Q: What surface does this minibinder cover on its target, the very short patch repair endonuclease from Pseudomonadota?

Target sequence: MSDPLAGERRSALMRSVRRSDTTPEIVVRRLLHALGVRFRLHRKDLPGTPDIVLPGRRTVIFVHGCFWHRHEGCSKATFPKTRRDFWSEKFVANVARDVAKTAALEGDGWKVRIVWECETRDRYTLALRLADELGIAEPDVRQRFGERPESFRKTAP

Starting binder: MALARLLRRARRMGREARESGDPDARRLIEAFRKAFARARRLISDPKSRRLLRRTIEFFEEMRRRLQ

Predicted complex (target, then binder):
Amino acid sequence: MSDPLAGERRSALMRSVRRSDTTPEIVVRRLLHALGVRFRLHRKDLPGTPDIVLPGRRTVIFVHGCFWHRHEGCSKATFPKTRRDFWSEKFVANVARDVAKTAALEGDGWKVRIVWECETRDRYTLALRLADELGIAEPDVRQRFGERPESFRKTAP
Amino acid sequence: MALARLLRRARRMGREARESGDPDARRLIEAFRKAFARARRLISDPKSRRLLRRTIEFFEEMRRRLQ
């Protein structure tokens, strides 16, 4: 995926790839790009294969589906009424895996950030939060986003 | 910091299962205890190991109260 036309083809591919699990991740990538943040995807040499890696800030970002990763207080993190032993086991395994990945990354000196799928609905608020967490000055954020809220819902950065 | 939040989340899941009278609460609590004990054996960072130990103890105490 490193050809010179990758920008346009990558944007189209990202919009067409797997529905719910990749859409929140694409939102985060677009916000980072618009914030001027360099990032890498899928570093296999890091524990847990984080969704997004910010090497210059020694930070990784996981973009979590609220149901599978058990986002507290979120309407999307329902608990199925049937086969509760099956679902309990799946949820425990996912949470335990998240714990192991995070412990390994933080033990190696990485900052670990979580973005929940439900948080990607308000892109402007998420951009301000990401900027704050990454040490980007608020005036720069407002310059980049304060006048273009609708354009971020539909297109790549 | 992210680890501490994840472990608080897990502890809350255990408490909510116990408090709701969920018939699977004992199994969920034991599954967390076992999974975090395994994770701790694979982690060398002292801070992370301490957080995991405290969380394992929490689930052990919760299991005892269910009996």

A: Mostly a helical face running from target D85 to G107, along with a loop carrying R70 and E72 and some neighboring strand residues. The structures and all effects on binding are a model's presumably reasonable guesses, not measurements.

Q: Each round starts from the running best. Could I43R cost the binder some of its grip on the target?

A: Yes, the predicted grip loosens sharply. I43, in a binder loop, rests against target A103, and with arginine no reliable binding pose emerges. A long, charged side chain probably suits that small nonpolar patch poorly.

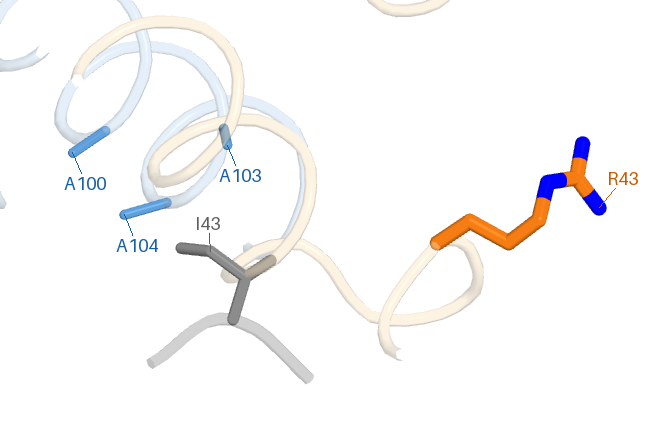
I43R overlaid on the earlier pose near target A100, A103 and A104, with the old side chain gray, the new one orange and target residues blue. In every panel, a dashed line is a polar contact in that particular model; the text goes by what most predictions agree on, which may be fewer bonds.

Q: Rate R9F as positive, negative or null for affinity.

A: Negative, the prediction suggests. R9, in the binder's first helix, lies against target R70 and hydrogen-bonds to its backbone. Phenylalanine cannot donate that bond, which may be why the variant's placement becomes uncertain.

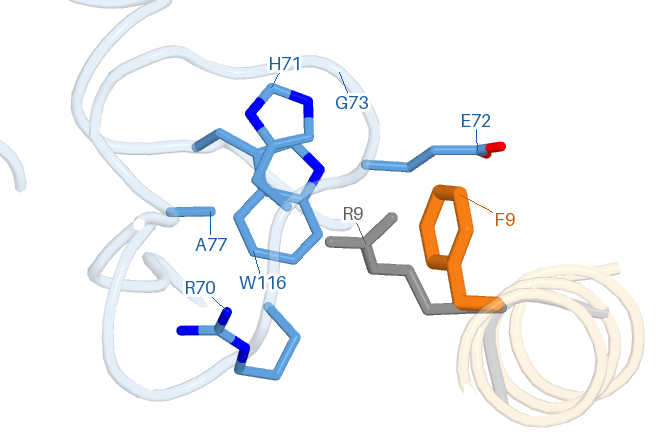
R9F overlaid on the earlier pose near target R70, E72 and W116.

Q: Does A2S leave binding intact?

A: No, it impairs predicted binding, and the pose is left in doubt. Binder A2 touches target V112 and hydrogen-bonds through its backbone to E106. Serine could keep a backbone bond, so its hydroxyl may simply be unwelcome beside the valine.

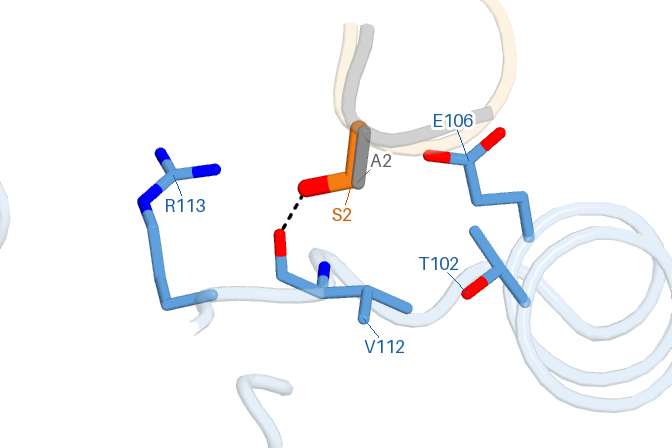
A2S near target T102, E106 and V112.

Q: Would L7V with F32L be considered an affinity-maturing change?

A: No, the pair erodes predicted affinity and yields no trustworthy pose. L7 in the first helix meets target V99, while F32 in the second covers V92 and V95. Both replacements are smaller and could leave gaps, though neither can be blamed individually.

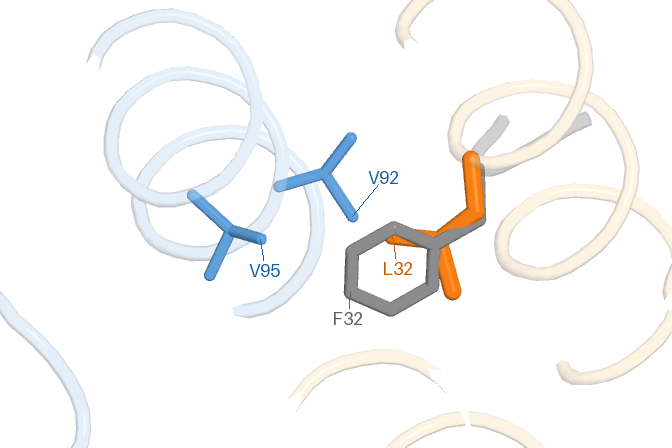
F32L beside target V92 and V95.

Q: If M1K and L3F were the only differences from the running best, would binding remain the same?

A: No, it is expected to decrease. Binder M1 only grazes target E106, whereas L3 nestles against V99 and A103. The variant has no clear placement; the ring might crowd that spot, but the lysine could also contribute.

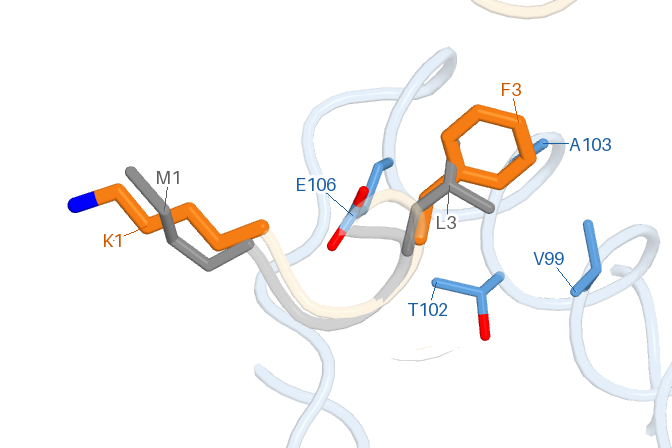
L3F and M1K near target V99, T102, A103 and E106.

Q: If you tried L3Y in the binder, what outcome for binding would you anticipate?

A: A predicted decline, again without a dependable pose. This time position 3 changes alone, suggesting that the surface at target V99 and A103 accommodates leucine's shape better than an aromatic ring.

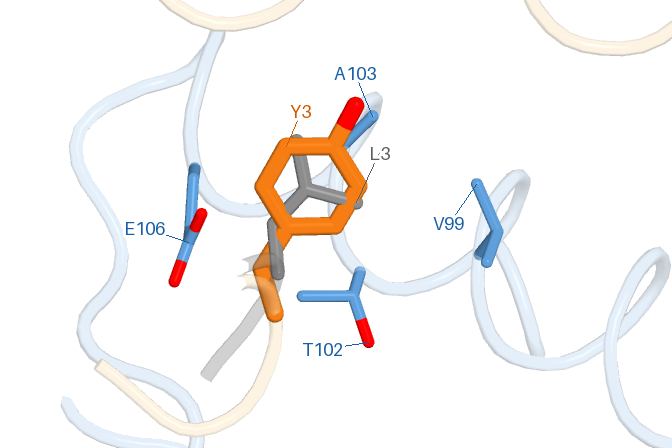
L3Y near target V99, T102, A103 and E106.

Q: Could R9N with I43W cost the binder some of its grip?

A: Yes, the modelled grip loosens, and the docking becomes uncertain. Asparagine may be too short to make arginine's bond to the target R70 backbone, and tryptophan may be too bulky against A103. Their effects cannot be separated.

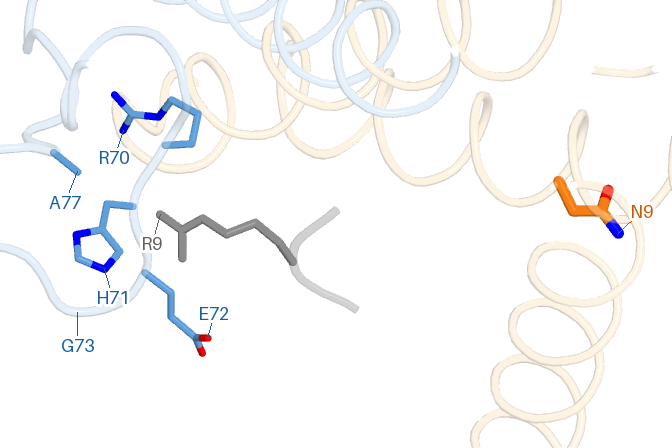
R9N overlaid on the earlier pose near target R70, H71 and E72.

Q: Rate R27A with I43L as positive, negative or null for affinity.

A: Negative, by the prediction, with no convincing pose. R27, in the second helix, forms salt bridges with target D85 and E89, which alanine cannot do. Leucine also reshapes the side chain facing A103, so either mutation could be responsible.

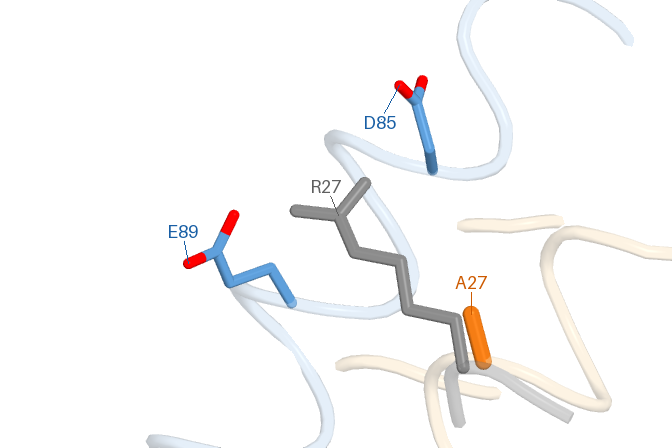
R27A overlaid on the earlier pose near target D85 and E89.

Q: Does M1S with S48V leave binding intact?

A: Yes, and predicted binding improves, so both mutations enter the running best. Position 1 just brushes target E106 before and after. In the third helix, S48 hardly reaches A103, but valine settles against A103 and E106. That added nonpolar contact is a plausible cause, though it is not isolated. Elsewhere, binder I43 gains target A104, binder M13 trades R70 for V95, and binder D22 loses its salt bridge to R84.

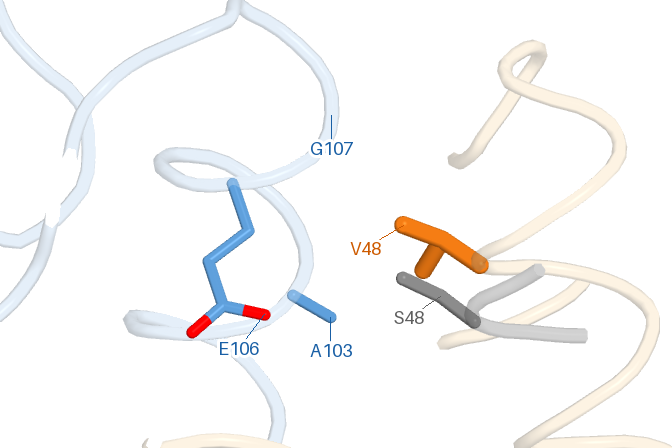
S48V beside target A103, E106 and G107.

Q: Would L6Q be considered an affinity-maturing change?

A: Yes, predicted affinity rises greatly, and the mutation joins the running best. L6, in the first helix, lies against target D98, V99 and T102. Glutamine keeps those contacts and adds a hydrogen bond to T102. Its amide apparently suits this partly polar patch, offering a bond that leucine cannot.

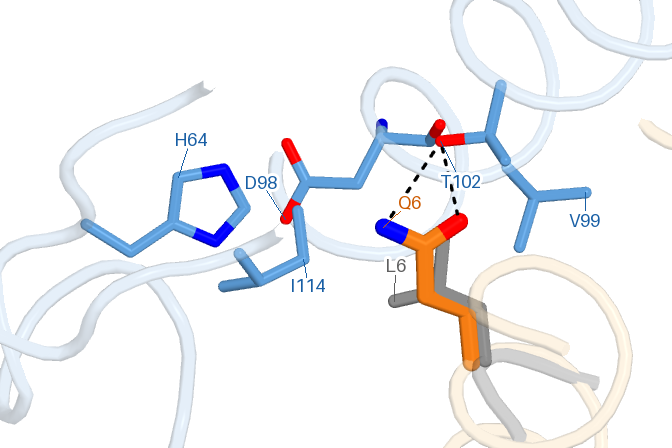
L6Q among target H64, D98, V99, T102 and I114.

Q: If A10K were the only difference from the running best, would binding remain the same?

A: No, it is predicted to fall steeply. A10, in the first helix, only skims target V95, yet lysine leaves the binder without a credible pose. There may be little room for a long, charged side chain facing that valine.

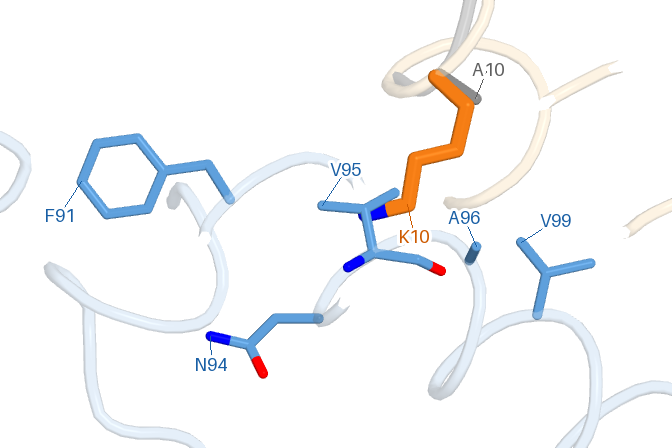
A10K overlaid on the earlier pose near target F91, V95 and V99.

Q: If you tried M13Q, what outcome for binding would you anticipate?

A: A large predicted decline. In the current running best, M13 reaches from the first helix to target R70, F91, V92 and V95. Glutamine is similar in length, but the pose becomes unreliable, probably because its polar tip suits this largely hydrophobic cluster poorly.

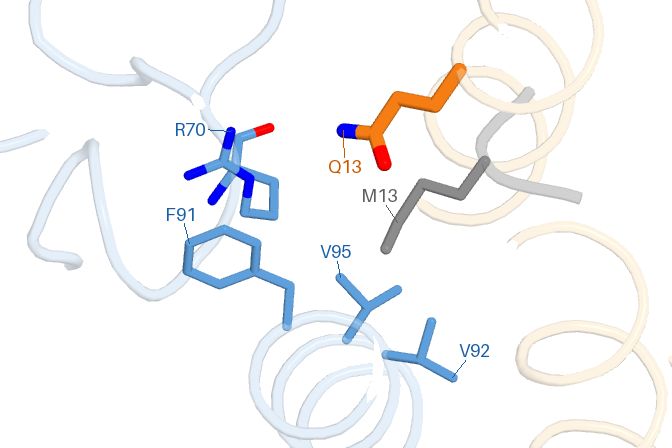
M13Q near target R70, F91, V92 and V95.

Q: Could D24R cost the binder some of its grip?

A: No, the predicted grip tightens, and the running best takes on this mutation. D24, in a binder loop, holds a negative charge close to target D85. Arginine lies against D85 and forms a salt bridge, likely turning repulsion into attraction.

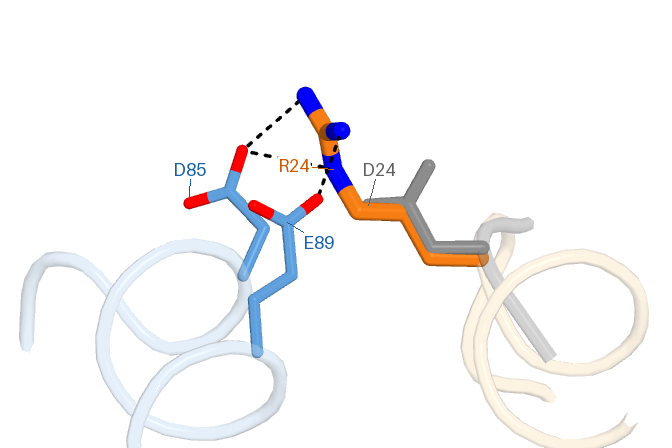
D24R near target D85 and E89.

Q: Rate S1N with M13L as positive, negative or null for affinity.

A: Strongly negative, according to the prediction. Binder position 1 keeps its glancing contact with target E106. Leucine at 13 retains V95 but loses R70, F91 and V92. Its shorter reach is the likelier explanation, although the paired change prevents certainty.

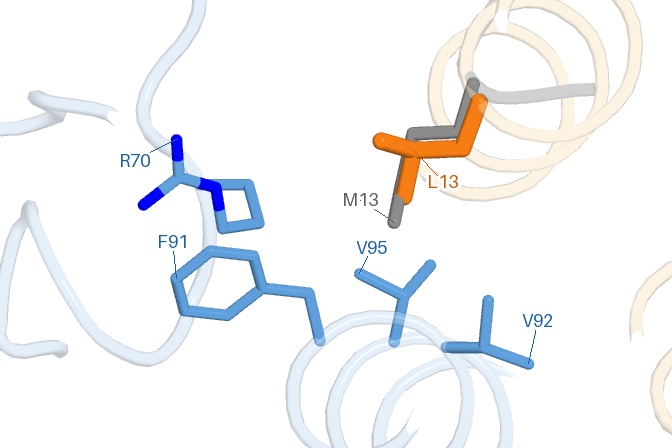
M13L near target R70, F91, V92 and V95.

Q: Does L3M leave binding intact?

A: No, it severely impairs predicted binding, leaving the placement unresolved. Binder L3 by now contacts target V99, T102 and A103, and its backbone hydrogen-bonds to E106. Methionine is also hydrophobic, so, as with the aromatic replacements, leucine's compact, branched shape seems to matter.

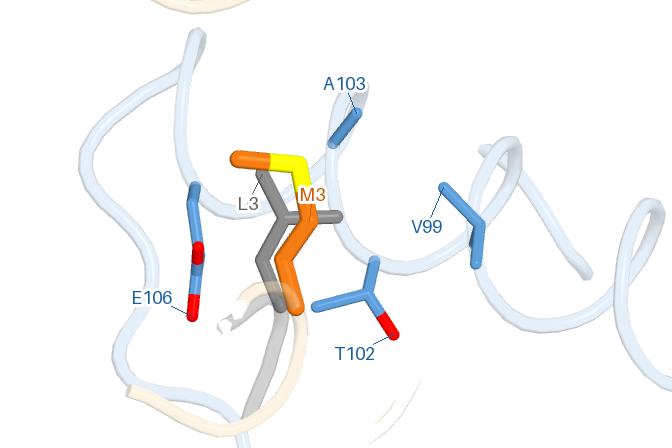
L3M near target V99, T102, A103 and E106.

Q: Would E19D be considered an affinity-maturing change?

A: No, predicted affinity stays about flat, and the running best is unchanged. Neither acid at this position in the first helix makes steady contact with the target, so shortening it presumably matters little.

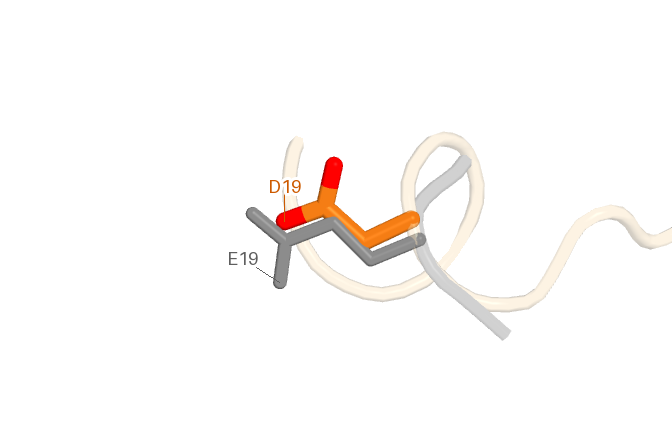
E19D, with no target residue close enough to be drawn.

Q: Which design comes out best overall?

A: The one carrying M1S, L6Q, D24R and S48V. Its interface is modelled with confidence, and it is predicted to bind far better than the starting design.

Final binder: SALARQLRRARRMGREARESGDPRARRLIEAFRKAFARARRLISDPKVRRLLRRTIEFFEEMRRRLQ

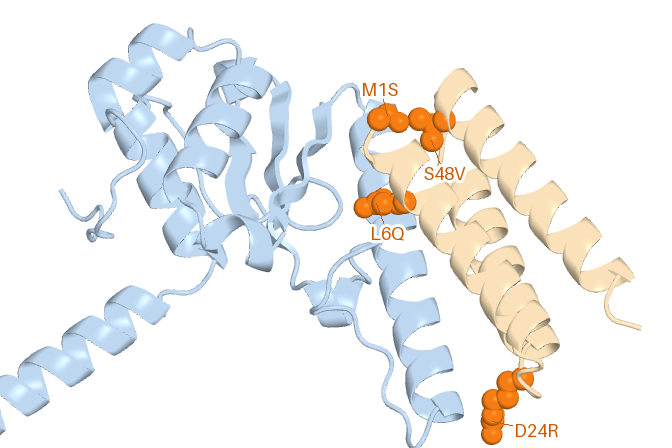
The final complex, with the target pale blue, the binder pale orange and side chains that differ from the start as orange spheres.

Q: What does this target want from a binder?

A: The predictions favor closely fitted nonpolar side chains along the target's helical face: leucine at binder position 3 against V99 and A103, methionine at 13 reaching F91, V92 and V95, and isoleucine at 43 over A103 and A104. L7, F32 and V48 add to that cover, though the evidence for each comes from paired mutations. Binder F36 also lies there but is untested.

Polar groups are favored where they find a partner: glutamine at 6 for target T102, arginine at 9 for the R70 backbone, and arginine at 24 for D85. Binder R12 and R27 bridge to target E72 and E89, although their individual worth is unknown.

The predictions argue for keeping alanine at binder positions 2 and 10, and for avoiding long positive side chains at 10 and 43, a polar tip at 13, and an acid facing target D85. Even a hydrophobic substitute can be costly, as at position 3, so shape appears to count as much as chemical class.